# Mutating a minibinder against a Clostridiaceae thioesterase family protein

The target was a thioesterase family protein from Clostridiaceae, possibly a single domain of it, and the binder was a 66-residue minibinder.

Target sequence: MELGMEHTSQFIVEEHHSAEFLGSGDLEVLATPALIAFLEKTCKDSIRPAMEKELTSVGIHIELDHLKASLIGAQIRCTSEVVAQEGKLIRFTVKAESNGSLIAQGKHTRAIVDRERFLAGLNK

Starting design: SVYIIPEDGVTREGDGLYIDIQVRLVGDDGEIIKEIRVRYPVPPDVENPEEYAERMARSLARIVLS

A model of the two together, with the target as the first chain:
């Protein structure tokens, strides 16, 4: 992967993304677990085009400061940047923004693995 | 086999009260396969921050394999 490569995705907060719906809290706001899923998807999609068909990436680490709440209906812009490649590991910085404000930031690491071999290892 | 180990707590730093969560996916030999770490400010209308943290940790545990 090329260092400095960025990818941006946009998501709309829906009821099934809320803390109340997911059980992580009582409020109708974007749940942290759903935001993590948005960010992991952004990172996964950013490197997918450069990967061979038999390979996939799996998330092995995420560290996130979730700074601000977002209401249902908010548009969330998720941005990834590749900052290192160390063997099979790809390291990202990530951020999320809504209405011009930073709402989250952190780091994510994905491991490039053979899809069939990885799945076989889980079933043992 | 794998094991999911959630930990949660409420931390005061400066003027803020925060939920700090760590979820680890650990193999039979004790190796850490995946780790999620999150910090989030406690919402102002939450009556029991420790319960809020526990519920968030449980939700994060459900997504640790994704």
């Amino acid at each position: 992967m090329e260092l400095g490569m960025e990818h941006t995705s946009q998501f709309i907060v829906e009821e099934h993304h809320s803390a109340e719906f997911l059980g992580s809290g009582d409020l109708e706001v974007l749940a942290t677990p759903a935001l993590i899923a948005f960010l992991e998807k952004t990172c996964k999609d950013s490197i997918r085009p450069a990967m061979e068909k038999e390979l996939t990436s799996v998330g092995i680490h995420i560290e996130l400061d979730h700074l601000k709440a977002s209401l249902i209906g908010a548009q969330i812009r998720c941005t990834s940047e590749v900052v290192a490649q160390e063997g099979k590991l790809i390291r990202f910085t990530v951020k999320a923004e809504s209405n011009g404000s930073l709402i989250a930031q952190g780091k994510h690491t994905r491991a490039i693995v053979d899809r069939e071999r990885f799945l076989a290892g889980l079933n043992k | 086999s794998v094991y999911i180990i959630p930990e949660d707590g409420v931390t005061r730093e400066g003027d803020g009260l925060y939920i700090d969560i760590q979820v680890r996916l650990v193999g039979d030999d004790g190796e850490i396969i995946k780790e999620i770490r999150v910090r989030y400010p406690v919402p102002p209308d939450v009556e029991n921050p420790e319960e809020y943290a526990e519920r968030m940790a449980r939700s994060l545990a459900r997504i640790v394999l994704s």

All structures and outcomes here were computed rather than measured, with each mutation's effect inferred from how a model judged the predicted interface.

The starting design lay against the target with a strand and a helix. Its third strand paired with a target strand, making backbone hydrogen bonds from binder Glu35, Arg37 and Arg39 to target Ile60, Ile62, Leu64 and His66. Binder Lys34 formed a salt bridge with target Glu40. On the binder's helix, Tyr52, Arg55, Met56, Ser59 and Arg62 met the target loop running from about Leu22 to Asp26, while Met56, Leu60 and Ile63 covered a helical patch made of target Thr32, Pro33 and Ile36.

Each mutant was built on the running best, initially this design, and compared with it.

## 1. I63Y

I63Y, in the binder's helix, was predicted to improve binding greatly. The isoleucine had rested on target Pro33 and Ile36. Tyrosine reached farther along the target helix, lying against Ile36, Ala37 and Glu40 and hydrogen bonding to Glu40. A ring with a polar tip probably suited this surface, where nonpolar residues lead up to a carboxylate. A few side-chain contacts along the binder's strand dropped out, but the mutant became the running best.

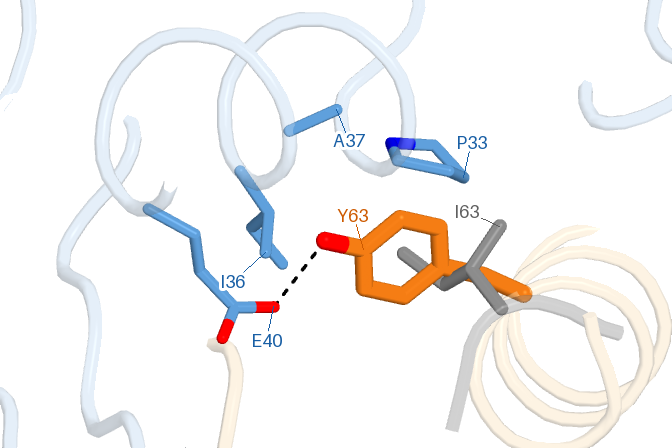
I63Y is shown with the old side chain in gray, the new one in orange, and target Pro33, Ile36, Ala37 and Glu40 in blue. Here and below, any dashes link polar atoms that lie close in one sampled model; the text follows the consensus of the predictions, so the two can differ.

## 2. R37K

R37K, in the binder's pairing strand, left predicted binding about the same. Lysine kept the backbone hydrogen bonds to target Ile62 and Leu64 and leaned on target Glu63, just as arginine had. Strand pairing works through the main chain, so exchanging one long, positive side chain for another plausibly mattered little. The running best was unchanged.

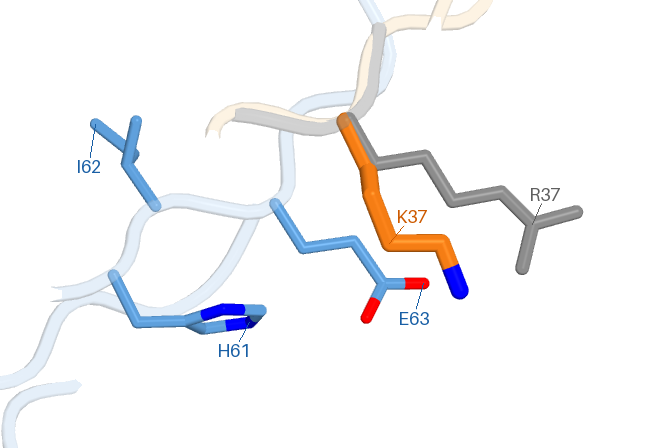
R37K is shown beside target His61, Ile62 and Glu63.

## 3. P6A

The calculation was indifferent to P6A. This position lay in the binder's first strand, and neither proline nor alanine made a lasting contact with the target. The mutation was not kept.

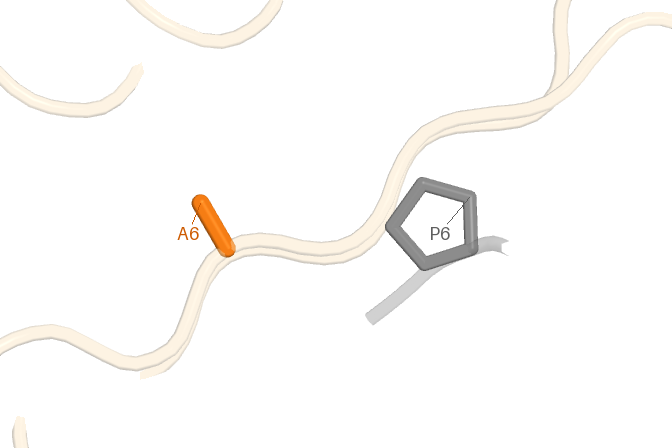
P6A is shown with the old binder laid onto the new pose and no target residue close enough to draw.

## 4. M56Q

M56Q was strongly disfavored by the calculation. Methionine, on the binder's helix, had pressed against target Thr32. Glutamine instead met target Ser24 and hydrogen bonded to its backbone, while binder Arg62 lost its hydrogen bond to the backbone of target Leu22. The new bond apparently did not repay the loss of a nonpolar contact, perhaps because an amide is costly to remove from water. Met56 stayed.

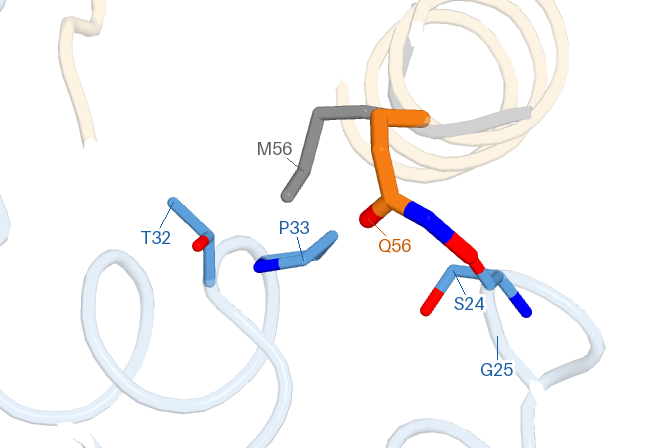
M56Q is shown with target Ser24, Gly25, Thr32 and Pro33.

## 5. M56N

M56N was predicted to impair binding severely. Like glutamine, the shorter asparagine gave up target Thr32 to touch Ser24 and hydrogen bond to its backbone. Two amides of different length had now behaved alike, suggesting that this helix position needed methionine's nonpolar character more than an extra hydrogen bond. The mutant was dropped.

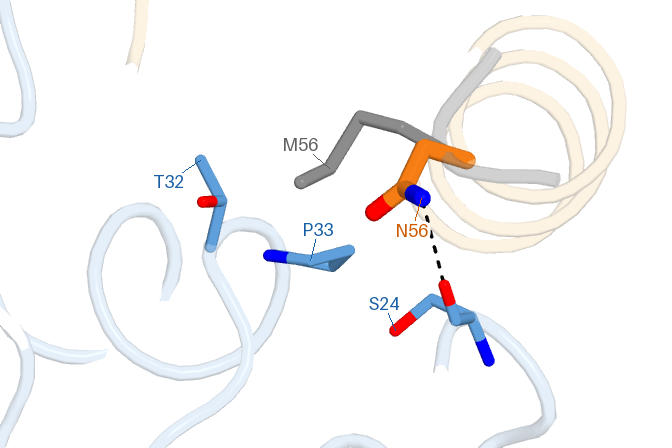
M56N is shown with target Ser24, Thr32 and Pro33.

## 6. Y63F

The calculation strongly disfavored Y63F. Removing the hydroxyl from this helix residue cost the hydrogen bond to target Glu40, and the ring also left target Ile36 and Ala37, touching only Pro33. Binder Met56 lost its contact with target Thr32 as well. An aromatic ring alone was evidently not enough, and the hydroxyl may have held it in place along the target helix. Tyr63 was retained.

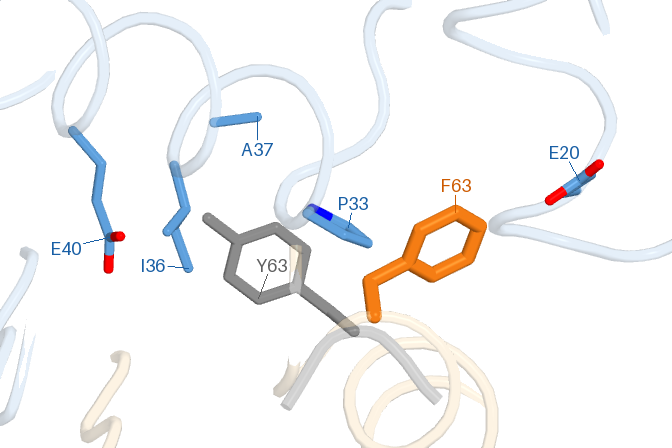
Y63F is shown with target Pro33, Ile36, Ala37 and Glu40.

## 7. K34M

A large loss of binding was predicted for K34M, in the binder's pairing strand. Lysine had formed a salt bridge with target Glu40, hydrogen bonded to the backbone of target Gly59 and lain against target Ile60. Methionine still touched Gly59 and Ile60 but made neither polar interaction. Since the two side chains are similar in length, the missing charged amine was the likely cause. Lys34 stayed.

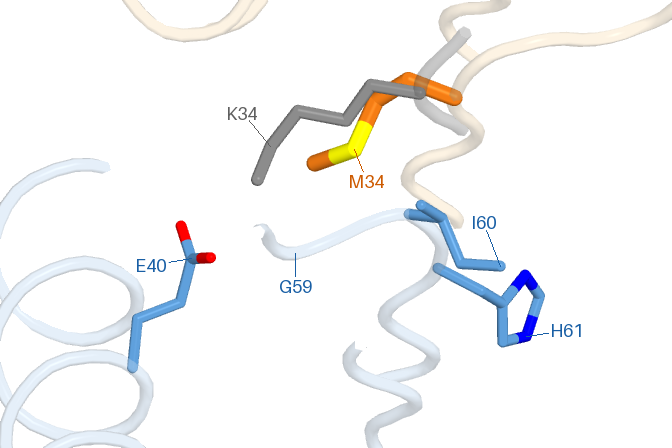
K34M is shown with target Glu40, Gly59, Ile60 and His61.

## 8. Y40E

Y40E, farther along the same strand, was favored by the calculation. Tyrosine had simply rested against target His66. Glutamate kept that contact and added a hydrogen bond to target Thr32, whose hydroxyl is a good partner for a carboxylate. Next door, binder Arg39 gained salt bridges to target Glu63 and Asp65. Either change could have contributed, and the mutant, carrying I63Y and Y40E, became the running best.

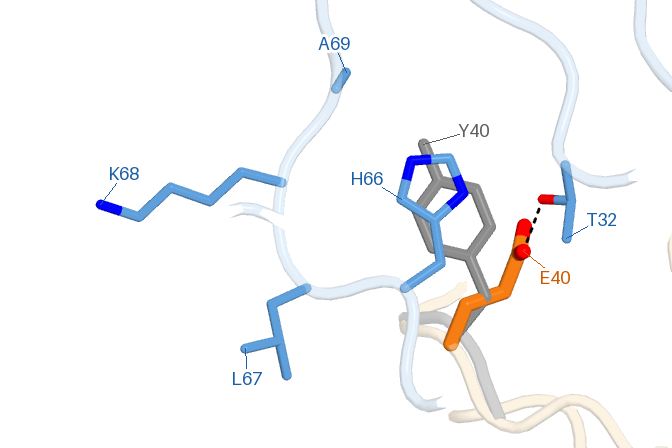
Y40E is shown with target Thr32, His66, Leu67, Lys68 and Ala69.

## 9. S59F and Y63E

Together, the helix mutations S59F and Y63E were predicted to impair binding greatly. Serine had touched only target Ser24, whereas phenylalanine spread over target Leu22, Ser24 and Pro33. Glutamate at binder position 63 made no lasting contact, giving up all of tyrosine's interactions with target Ile36, Ala37 and Glu40. Binder Arg39 also lost its salt bridges. The missing tyrosine was a plausible cause, but this mutant could not separate the two mutations. Neither was kept.

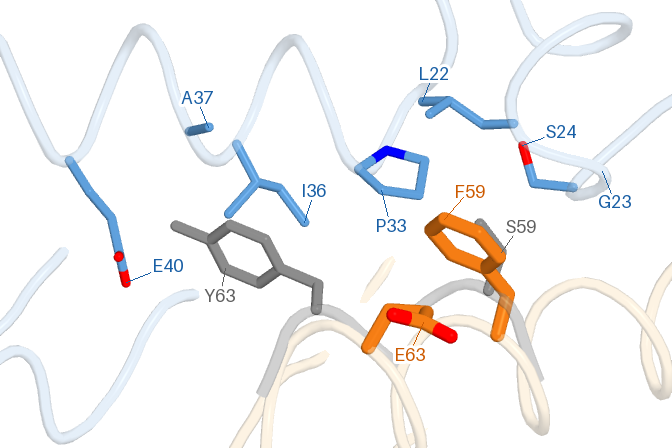
S59F and Y63E are shown with target Leu22, Gly23, Ser24, Pro33, Ile36, Ala37 and Glu40.

## 10. L60F

L60F was heavily disfavored by the calculation. Leucine, on the binder's helix, had sat against target Pro33, and phenylalanine touched Thr32 and Ile36 as well. Elsewhere, binder Lys34 and Arg55 lost their hydrogen bonds to the backbones of target Gly59 and Gly25, respectively, and binder Arg39 lost its salt bridge to target Glu63. The bulkier ring may have nudged the binder out of its fit despite touching more of the target. Leu60 stayed.

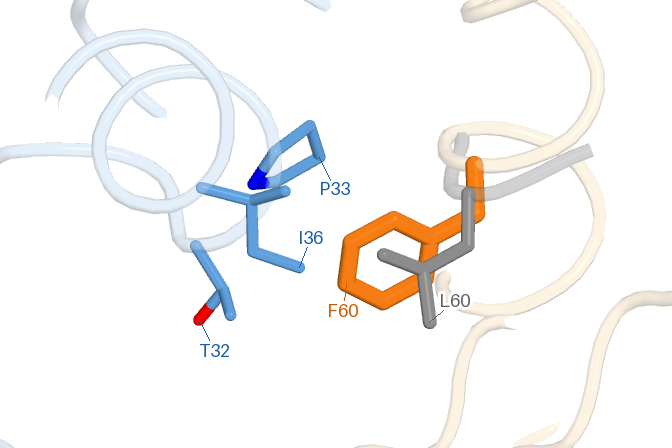
L60F is shown with target Thr32, Pro33 and Ile36.

## 11. E40V

E40V, in the binder's pairing strand, was predicted to impair binding. Valine touched target Thr32 but could not hydrogen bond to it, and it lost glutamate's contact with target His66. Both salt bridges of binder Arg39 disappeared too. Glutamate had now outdone both tyrosine and valine, consistent with a site that rewarded a polar group placed to reach Thr32. The running best kept its glutamate.

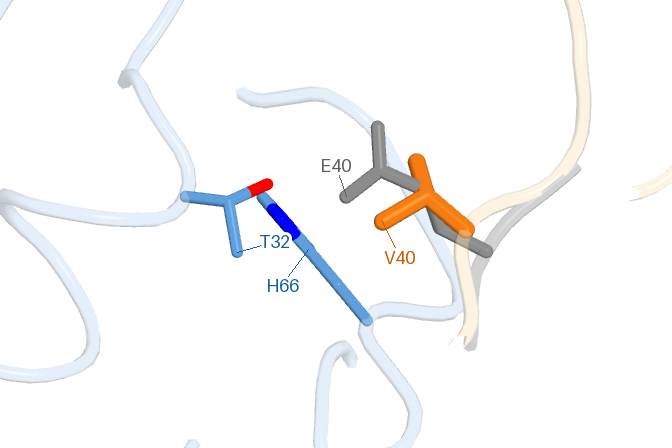
E40V is shown with target Thr32 and His66.

## 12. P6A and R37K

Combining P6A and R37K was predicted to improve binding. Binder Ala6, like the proline, stayed clear of the target. Binder Lys37 reproduced arginine's backbone bonds to target Ile62 and Leu64 and its contact with target Glu63. Each mutation had been neutral alone on an earlier running best, and the contacts did not explain the gain. Binder Arg39 actually lost its salt bridges to target Glu63 and Asp65, suggesting that these were dispensable. Both mutations were carried into the new running best.

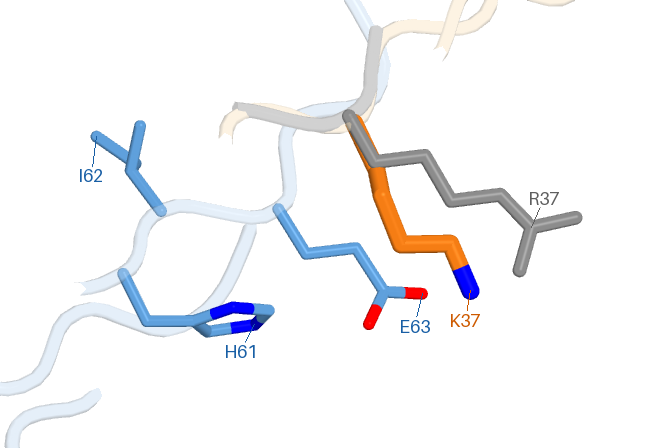
R37K is shown with target His61, Ile62 and Glu63.

## 13. Y63E

On its own, Y63E was strongly disfavored by the calculation. Tyrosine had covered target Pro33, Ile36, Ala37 and Glu40 and hydrogen bonded to the last. Glutamate only grazed the first three, and a negative charge was probably a poor match for a nonpolar patch ending in another carboxylate. This mutation could therefore have accounted for the loss in mutant 9, leaving the effect of S59F unknown. Tyr63 stayed.

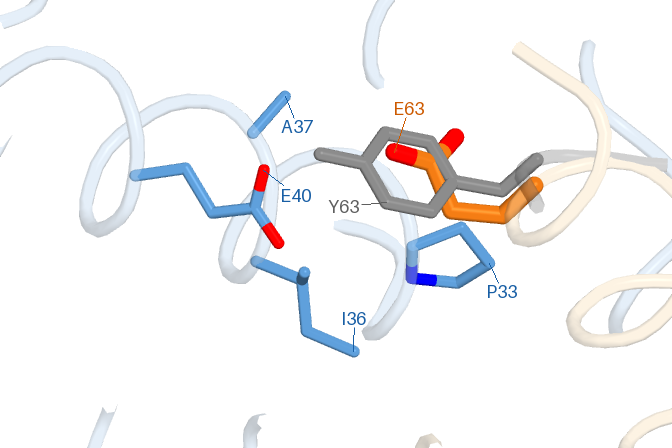
Y63E is shown with target Pro33, Ile36, Ala37 and Glu40.

## 14. R55E

R55E, in the binder's helix, made little difference to predicted binding. Arginine had touched target Gly25 and formed a salt bridge with target Asp26. Glutamate lost both interactions and put a like charge near Asp26. Water may have screened the charges at this loop, which would explain why the reversal was tolerated. The running best kept Arg55.

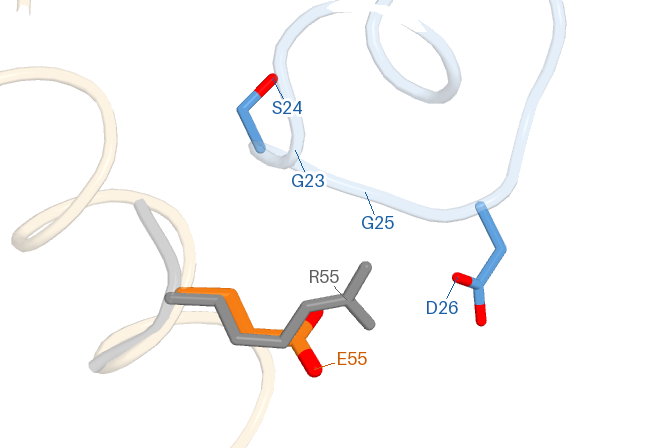
R55E is shown with target Gly23, Ser24, Gly25 and Asp26.

## 15. Y52F

The calculation neither favored nor disfavored Y52F. On the binder's helix, both rings merely brushed target Ser24 and Gly25. Unlike the hydroxyl of binder Tyr63, this one had no hydrogen bond with the target to lose. The mutation was not adopted.

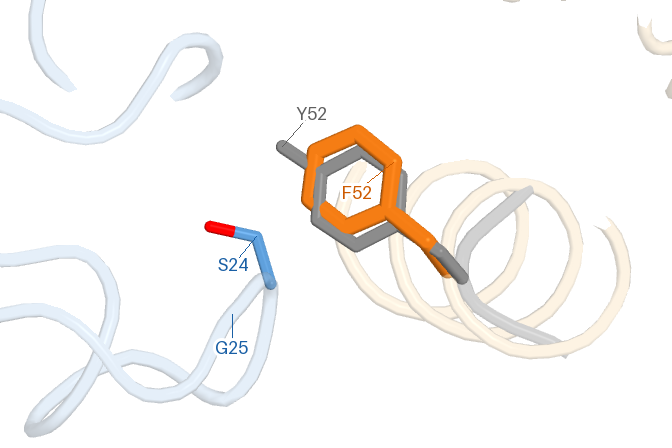
Y52F is shown with target Ser24 and Gly25.

## 16. L65M

Predicted binding was essentially unchanged by L65M. Neither leucine nor methionine at this position, near the end of the binder's helix, kept any contact with the target. The running best stood.

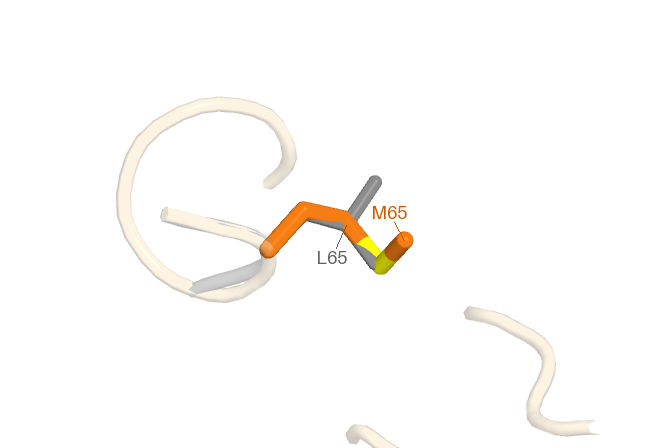
L65M is shown with no target residue close enough to draw.

## The final design

The overall best was mutant 12, carrying P6A, R37K, Y40E and I63Y. It was predicted to bind far better than the starting design, and its interface was modelled with confidence.

Final design: SVYIIAEDGVTREGDGLYIDIQVRLVGDDGEIIKEIKVREPVPPDVENPEEYAERMARSLARYVLS

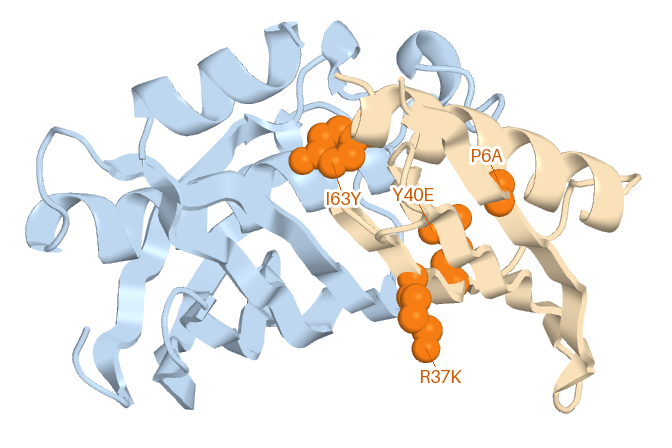
The whole final complex is shown with the target in pale blue, the binder in pale orange and the side chains that differ from the start as orange spheres.

## What the target wanted from a binder

The predictions favored a binder that paired a strand with target residues 60 to 66 and laid a helix over target Thr32, Pro33, Ile36 and Ala37. Target Glu40 appeared to be a key anchor, engaged by both binder Tyr63 and binder Lys34. Position 63 called for a ring with a hydroxyl, and position 34 for a positive, hydrogen-bonding side chain. At binder position 40, glutamate was preferred, hydrogen bonding to target Thr32 and, in the final design, His66. In the helix, nonpolar side chains of moderate size did best, namely Met56 and Leu60.

The substitutions tried at binder positions 52, 55 and 65 mattered little, and Ala6 and Lys37 were favored only when tried together, for unclear reasons. The predictions argued against isoleucine, phenylalanine or glutamate at binder position 63, loss of the amine at 34, tyrosine or valine at 40, amides at 56, and the extra bulk of phenylalanine at 60.